Variants of a minibinder designed against a LuxR family transcriptional regulator

The target was a LuxR family transcriptional regulator from the Terrabacteria group.

Target sequence: MTDEQITVIVAEDSLLVRQGIVSVLEFAADITVLDQCENVTELYDAVARRGPKVVVTDVRMPPLYSDEGIQAATDFHTTHPELGVVVLSQYAEPAYASALLADGSARRAYLLKEGVSQPGQLAAAVRTVASGGSLVDPAVVEALVRDRRKHISSPLNDLTLAERAVLDEIALGKSNSAIARSMYLSERTVEKHINSLFSKLGLGTEPDINRRVMAVLVRLRAEHD

Starting binder sequence: MTEAEKQAEKERIPNEFLVLFGKFMDYVNAHRSEGEEDPEDDDKEFERRFEGYRQRFREVAAQ

Folding the sequences together gives this model.
């Protein structure tokens, strides 16, 4: 007989995806869903108000569909250190998984969203993070291994996720104003990210060298290596 | 329904739901990940079937 309940908050903006996740969790006798959230603001409020043992969250949620679930997990590491977080991602994206685990893997799980329909996988992840463990989908582990090999000796290792996203936009040929619109940032913030990434890539202010072009070339060489 | 039949149903319903949920996730990946709008009738059919499984489970889980 299960006497203790693992209390969970689910954050997912798609109604039917969220209903499916909640149903899968509630079939487990030891799991109780306390609340459902459609965006990251609601997630922060619900965690503060309800004090769950575990959060199950999407990576990308309103307002920006960027990395809100990863950022929330990072914030919760400081504000709610006993809180377990299961992050669900559409794709096996190593940058998101690396960011989730950067402060340590304890109480963190990273699953593919399609994996929530595998027998027992979501409940196992919830139980694992509730007890202090970690769990990463094998496809994501393989992506992390490939990414680590690709980034050994890479000059891109020191870039933040935001700086890497800006570099990716530069490689698409976008102006600073277009990057700002695409990323929902001010142009000043975009300029700050650009200056920081140039500094981290060792690109000085040489008058005959286009730093924008050189940054793209550095990125291209890292992808081919 | 006997207690043995109720226990078997408690195990079967989650497994059947997982198959349905997997089909729904495949559908979403094929139609929604590119910004496409889902047909309203398909969403209603999945919602109806999700609720059917939840109701069946509540019935057999209740004593």
């Amino acid at each position: 007989m299960t006497d203790e309940q693992i209390t969970v908050i689910v954050a997912e903006d798609s109604l039917l995806v969220r209903q499916g996740i909640v149903s899968v969790l509630e079939f487990a006798a030891d799991i109780t869903v306390l609340d459902q959230c459609e965006n990251v603001t609601e997630l922060y409020d619900a965690v503060a108000r309800r004090g769950p043992k575990v959060v199950v969250t999407d990576v990308r949620m309103p307002p920006l569909y960027s990395d809100e679930g990863i950022q929330a997990a990072t914030d919760f590491h400081t504000t709610h250190p006993e809180l377990g977080v299961v992050v669900l991602s559409q794709y096996a994206e190593p940058a998101y998984a690396s960011a989730l685990l950067a402060d340590g893997s304890a109480r963190r799980a990273y699953l593919l969203k399609e994996g929530v329909s595998q027998p027992g996988q979501l409940a196992a992840a919830v139980r694992t993070v509730a007890s202090g463990g970690s769990l990463v989908d094998p496809a994501v582990v393989e992506a992390l291994v490939r990414d680590r090999r690709k980034h050994i000796s890479s000059p891109l290792n020191d870039l933040t996720l935001a700086e890497r996203a800006v570099l990716d936009e530069i490689a698409l040929g976008k102006s600073n104003s277009a990057i700002a619109r695409s990323m929902y940032l001010s142009e000043r913030t975009v300029e700050k990210h650009i200056n920081s990434l140039f500094s981290k890539l060792g690109l000085g202010t040489e008058p005959d060298i286009n730093r924008r072009v050189m940054a793209v070339l550095v990125r291209l060489r890292a992808e081919h290596d | 329904m006997t207690e043995a039949e109720k226990q078997a149903e408690k195990e079967r319903i989650p497994n059947e739901f997982l198959v349905l949920f997997g089909k729904f996730m495949d559908y979403v990946n094929a139609h929604r990940s590119e910004g496409e709008e889902d047909p309203e009738d398909d969403d209603k059919e999945f919602e109806r079937r999700f609720e059917g499984y939840r109701q069946r489970f509540r019935e057999v889980a209740a004593q």

All structures and binding outcomes described here were predicted computationally rather than measured.

The first design changed binder phenylalanine 24 to threonine and glutamate 47 to leucine. Phe24, in the first helix, had touched target Leu16 and Val17, and Glu47, in the second, had touched Leu16. Predicted binding was much stronger than for the starting binder, and this design became the current lead. Leu47 lay against target Leu15, Leu16 and Gln19, Thr24 kept only Leu16, and binder Tyr27 and Val28 also reached Leu16. Leucine probably suited this largely nonpolar patch better than a carboxylate, although neither mutation was tested alone.

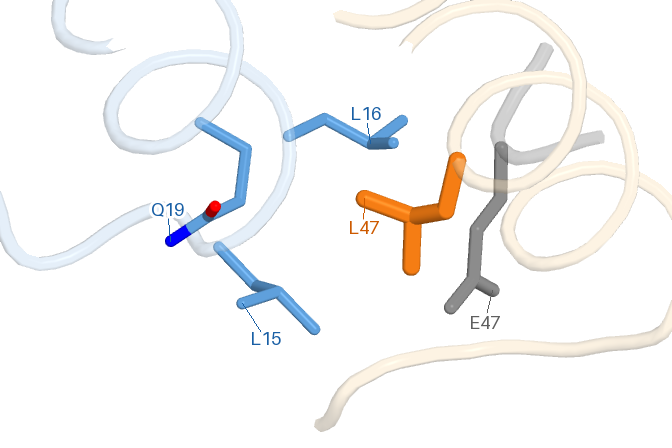
Glutamate 47 to leucine beside target Leu15, Leu16 and Gln19, with the old side chain gray, the new one orange and target residues blue. Each close-up shows one of several predicted models, with close polar atoms joined by dashes; the text counts only contacts that most of the models share.

The second design combined glutamate 34 to aspartate with phenylalanine 50 to serine. Glu34 had formed a salt bridge with target Arg60, while Phe50, in the second helix, had covered target Leu16, Gln19 and Gly20. Predicted binding was weaker than for the current lead. Asp34 kept the salt bridge and met target Tyr65, but Ser50 only grazed target Ser23. Loss of the aromatic cover seemed the likelier cause.

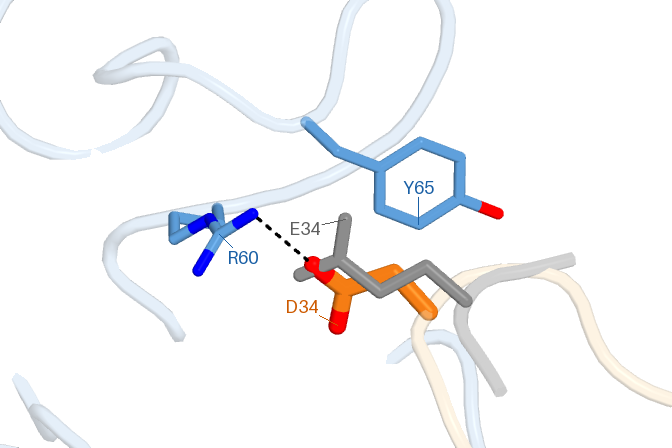
Glutamate 34 to aspartate, with target Arg60 and Tyr65.

Next, glycine 35 to leucine altered a binder loop residue whose backbone had hydrogen-bonded to target Tyr65. The result was far weaker predicted binding. The binder could not be placed reliably on the target, so contacts offered no explanation; the loop may have needed a backbone shape most accessible to glycine.

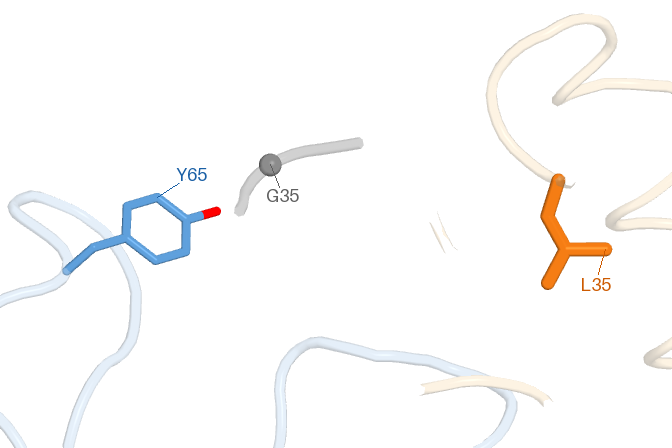
Glycine 35 to leucine, overlaid on the earlier design's pose, with target Tyr65.

The fourth design changed phenylalanine 50 to tryptophan and arginine 54 to glutamine in the second helix. Phe50 had rested on target Leu16, Gln19 and Gly20, and Arg54 had hydrogen-bonded to target Ser23 and the Gln19 backbone. Predicted binding weakened sharply, and the current lead stood. Trp50 touched the same residues as before, while Gln54 kept only the bond to Ser23. The larger ring may have fitted poorly against the target helix at Gly20, though the two effects were not separated.

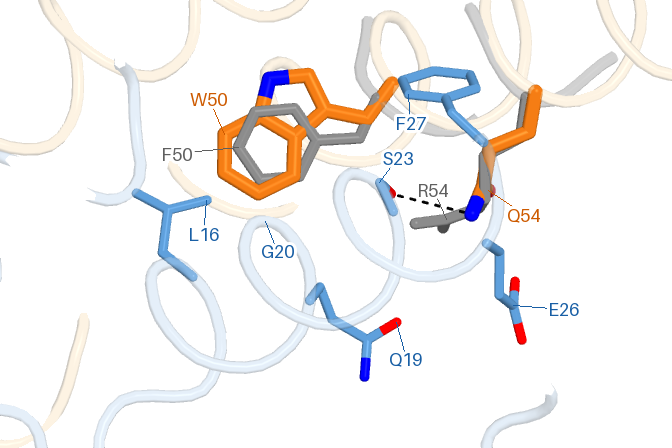
Phenylalanine 50 to tryptophan and arginine 54 to glutamine, with target Leu16, Gln19, Gly20 and Ser23.

Proline 14 to valine was then paired with aspartate 38 to valine. Pro14, in the first helix, had touched target Phe27; Asp38, in the loop, had no consistent partner on the target. This pair gave stronger predicted binding and was carried forward. Val14 stayed on Phe27, Val38 brushed target Leu16, and binder Phe21 regained contacts with target Ile21 and Val24, although the Gly35 hydrogen bond was lost. Removing proline may have regularized the helix, or removing a charge near Leu16 may have helped.

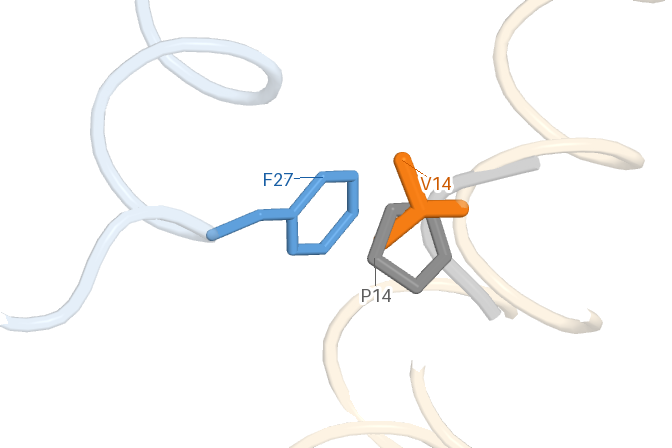
Proline 14 to valine, with target Phe27.

The sixth design introduced phenylalanine 17 to glutamate and aspartate 43 to tyrosine. Phe17, in the first helix, had spanned target Gly20, Ser23, Val24 and Phe27, and Asp43, in the second, had adjoined target Leu16. Binding was predicted to be much weaker, and both mutations were dropped. Tyr43 reached target Leu15 as well as Leu16, but Glu17 lost Gly20 and Val24. A charge was probably a poor substitute for a ring on this mostly nonpolar surface.

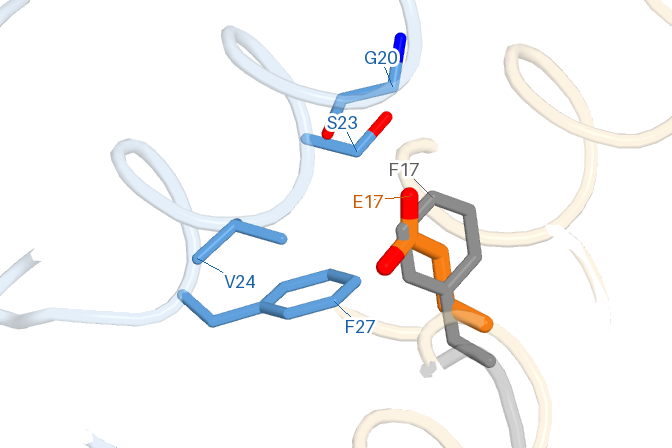
Phenylalanine 17 to glutamate, with target Gly20, Ser23, Val24 and Phe27.

Phenylalanine 17 to tryptophan, made alone, replaced the same ring over target Gly20, Ser23, Val24 and Phe27. Predicted binding was far weaker than for the current lead. Trp17 retained these partners, but binder Phe21 lost target Val17 and binder Met25 lost target Val116. The extra bulk may have disturbed packing farther along the helix, suggesting that size mattered here as well as hydrophobicity.

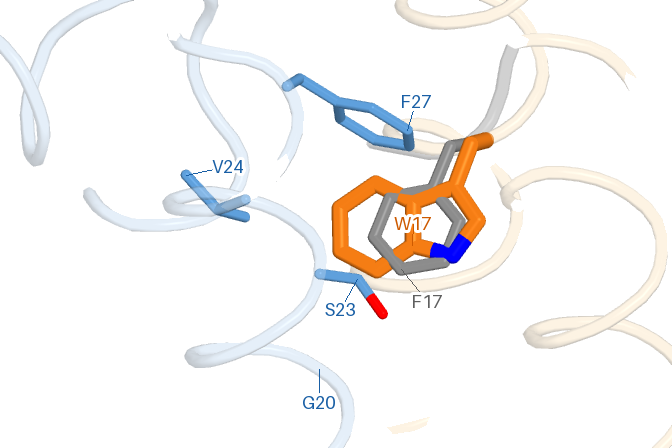
Phenylalanine 17 to tryptophan, with target Gly20, Ser23, Val24 and Phe27.

The eighth design carried valine 14 to phenylalanine and aspartate 43 to valine, at positions that had touched target Phe27 and Leu16, respectively. Predicted binding was about the same, and neither was kept. Phe14 added target Val24, whereas Val43 made only glancing contact with target Leu15 and Leu16. Both mutations may have been neutral, or their effects may have cancelled.

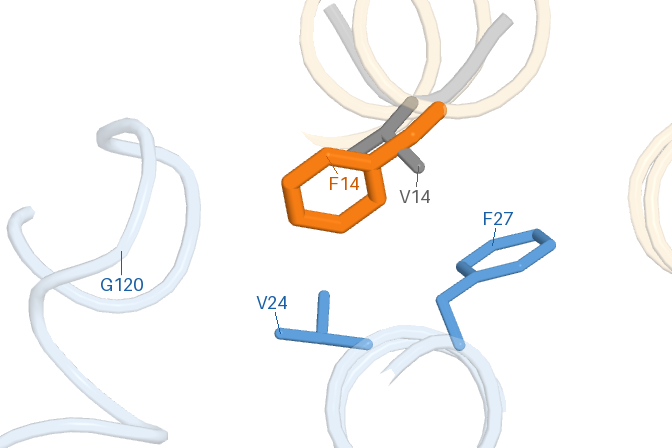
Valine 14 to phenylalanine, with target Val24, Phe27 and Gly120.

Leucine 18 to valine and arginine 32 to alanine followed, both in the first helix. Leu18 had lain against target Ser117 and Pro119, while Arg32 had formed a salt bridge with target Asp13, close to the positive charge of target Lys113. The design showed weaker predicted binding and was set aside. Val18 kept both partners, but Ala32 made no lasting contact, which pointed to the missing salt bridge as the likely cause.

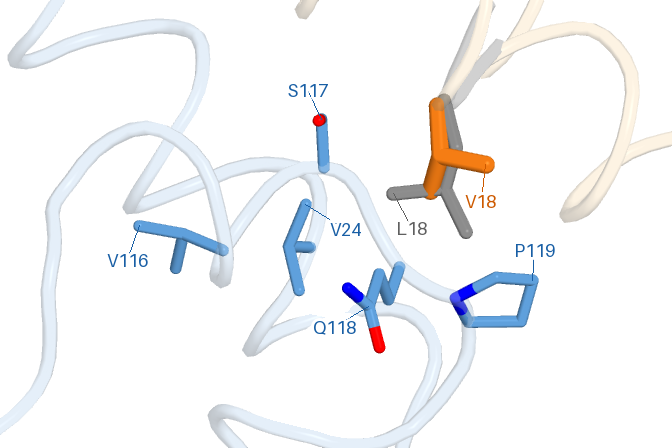
Leucine 18 to valine, with target residues including Ser117 and Pro119.

The tenth design changed arginine 32 to histidine and phenylalanine 57 to arginine. Arg32 had paired with target Asp13, and Phe57, late in the second helix, had leaned on target Phe27. Relative to the current lead, predicted binding was weaker. Arg57 still touched Phe27 and hydrogen-bonded to its backbone, but His32 no longer engaged the target steadily. The shorter, mostly uncharged histidine presumably could not replace the salt bridge, although losing the Phe57 ring may also have contributed.

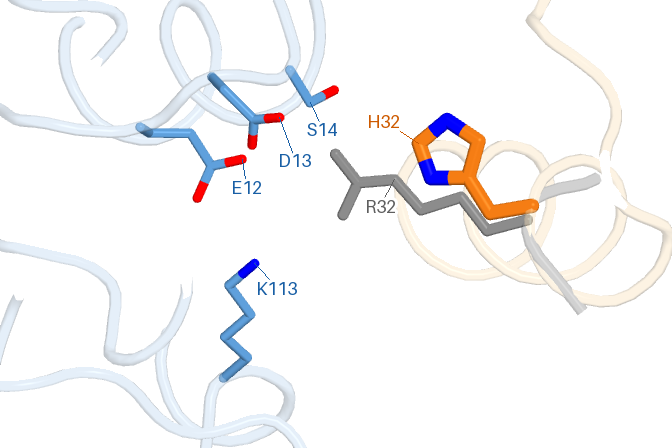
Arginine 32 to histidine, with target Glu12, Asp13, Ser14 and Lys113.

Methionine 25 to leucine altered a first-helix residue that had contacted target Lys113 and Val116. Predicted binding hardly changed, and methionine was retained. Leu25 kept Lys113 and exchanged Val116 for target Val17 and Glu114, suggesting that either medium-sized nonpolar side chain could fill this space.

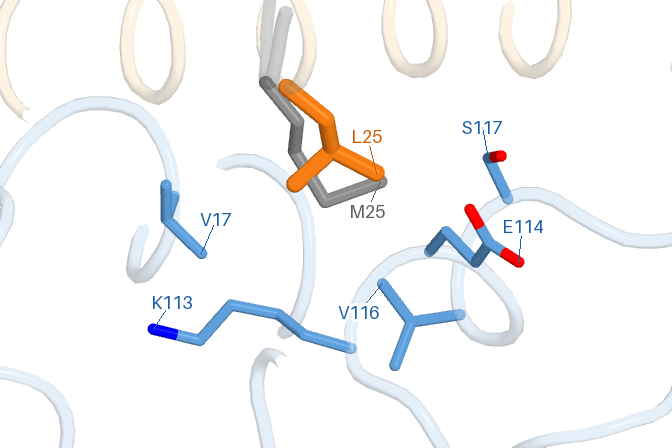
Methionine 25 to leucine, with target Val17, Lys113, Glu114 and Val116.

The twelfth design changed only aspartate 43 to threonine, where the carboxylate had sat against target Leu16. Predicted binding was stronger, making this the current lead. Thr43 remained on Leu16, and binder Val38 and Phe50 now settled against that residue too. A small, uncharged side chain probably suited the leucine better. Valine had also removed the charge without a net gain, so either the threonine hydroxyl mattered or the accompanying Phe14 had masked a benefit.

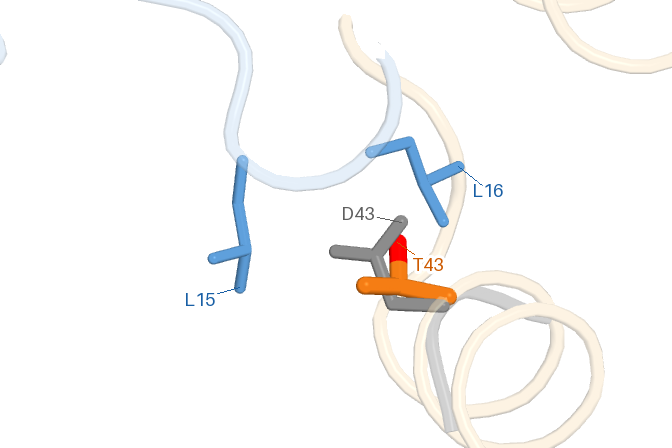
Aspartate 43 to threonine, with target Leu15 and Leu16.

Alanine 4 to glutamate fell near the start of the first helix, where the alanine had made no regular contact with the target. Predicted binding was essentially unchanged, and the mutation was not adopted. Glu4 likewise lay away from the interface, which probably explained the lack of effect.

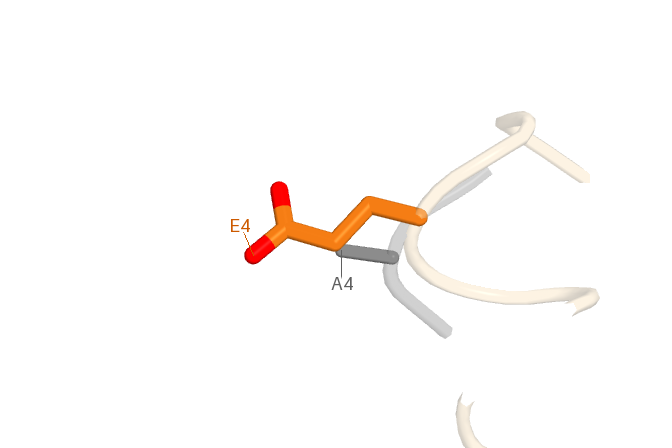
Alanine 4 to glutamate, with no target residue near enough to be drawn.

The fourteenth design joined leucine 47 to phenylalanine with phenylalanine 50 to histidine. Leu47 had contacted target Leu15, Leu16 and Gln19, and Phe50 had covered target Leu16, Gln19 and Gly20. Predicted binding weakened, leaving the current lead in place. Phe47 held only Gln19, His50 merely skimmed Leu16 and Gly20, and binder Val38 lost Leu16. Thinner nonpolar packing around Leu16 was the probable reason, and either mutation could have caused it.

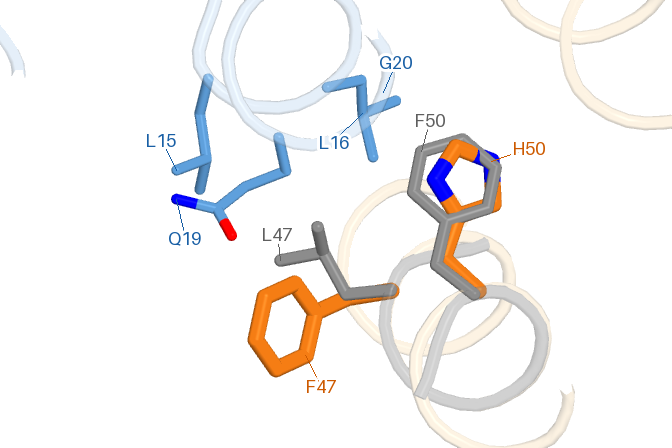
Leucine 47 to phenylalanine and phenylalanine 50 to histidine, with target Leu15, Leu16, Gln19 and Gly20.

Leucine 18 to alanine was tested with arginine 54 to glutamate. Leu18 had touched target Ser117 and Pro119, and Arg54 had hydrogen-bonded to target Ser23. Predicted binding was comparable to that of the current lead, which was kept. Ala18 retained only Pro119, which binder Val14 now also reached, and Glu54 still bonded to Ser23. A serine hydroxyl can both donate and accept hydrogen bonds, which may explain why the charge reversal was tolerated.

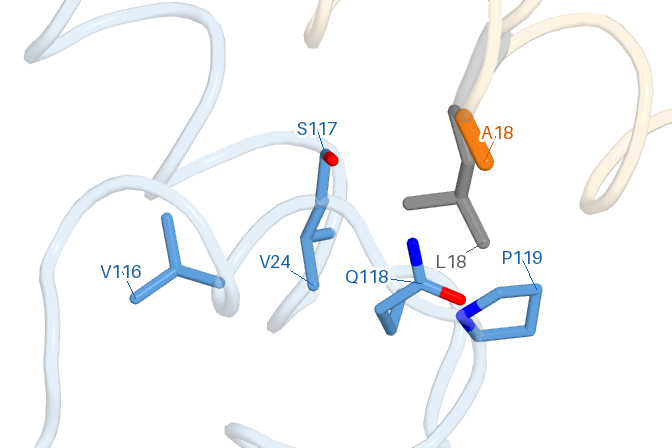
Leucine 18 to alanine, with target residues including Ser117 and Pro119.

The best design overall was the twelfth, with much stronger predicted binding than the starting binder and a confidently modelled interface. It carried proline 14 to valine, phenylalanine 24 to threonine, aspartate 38 to valine, aspartate 43 to threonine and glutamate 47 to leucine.

Final binder sequence: MTEAEKQAEKERIVNEFLVLFGKTMDYVNAHRSEGEEVPEDDTKEFLRRFEGYRQRFREVAAQ

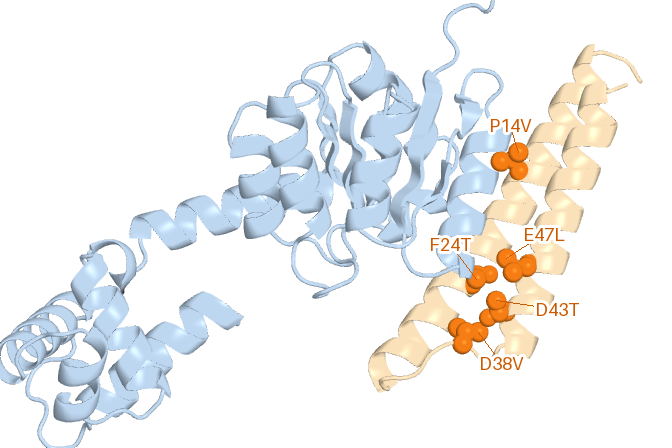
The whole final complex, with the target pale blue, the binder pale orange and side chains that differ from the start as orange spheres.

Taken together, the predictions favored close nonpolar coverage of the target helix from Leu15 to Phe27. Binder Phe17, Phe21 and Phe50 surrounded target Gly20, with Phe21, which was never varied, also reaching target Val116 and Ser117. Around target Leu16, the favored binder residues were uncharged and of modest size: Thr24, Val38, Thr43 and Leu47. Binder Val14 and Phe57 flanked target Phe27. Among polar contacts, the predictions favored binder Arg32 opposite target Asp13, while position 54 accepted either charge as a partner for target Ser23. Binder position 18 tolerated a smaller side chain, and position 25 another nonpolar one. Features to avoid, judging from predictions that often involved paired mutations, were tryptophan or polar residues at binder positions 17 and 50, acidic residues beside target Leu16, loss of binder Arg32, and leucine in place of binder Gly35.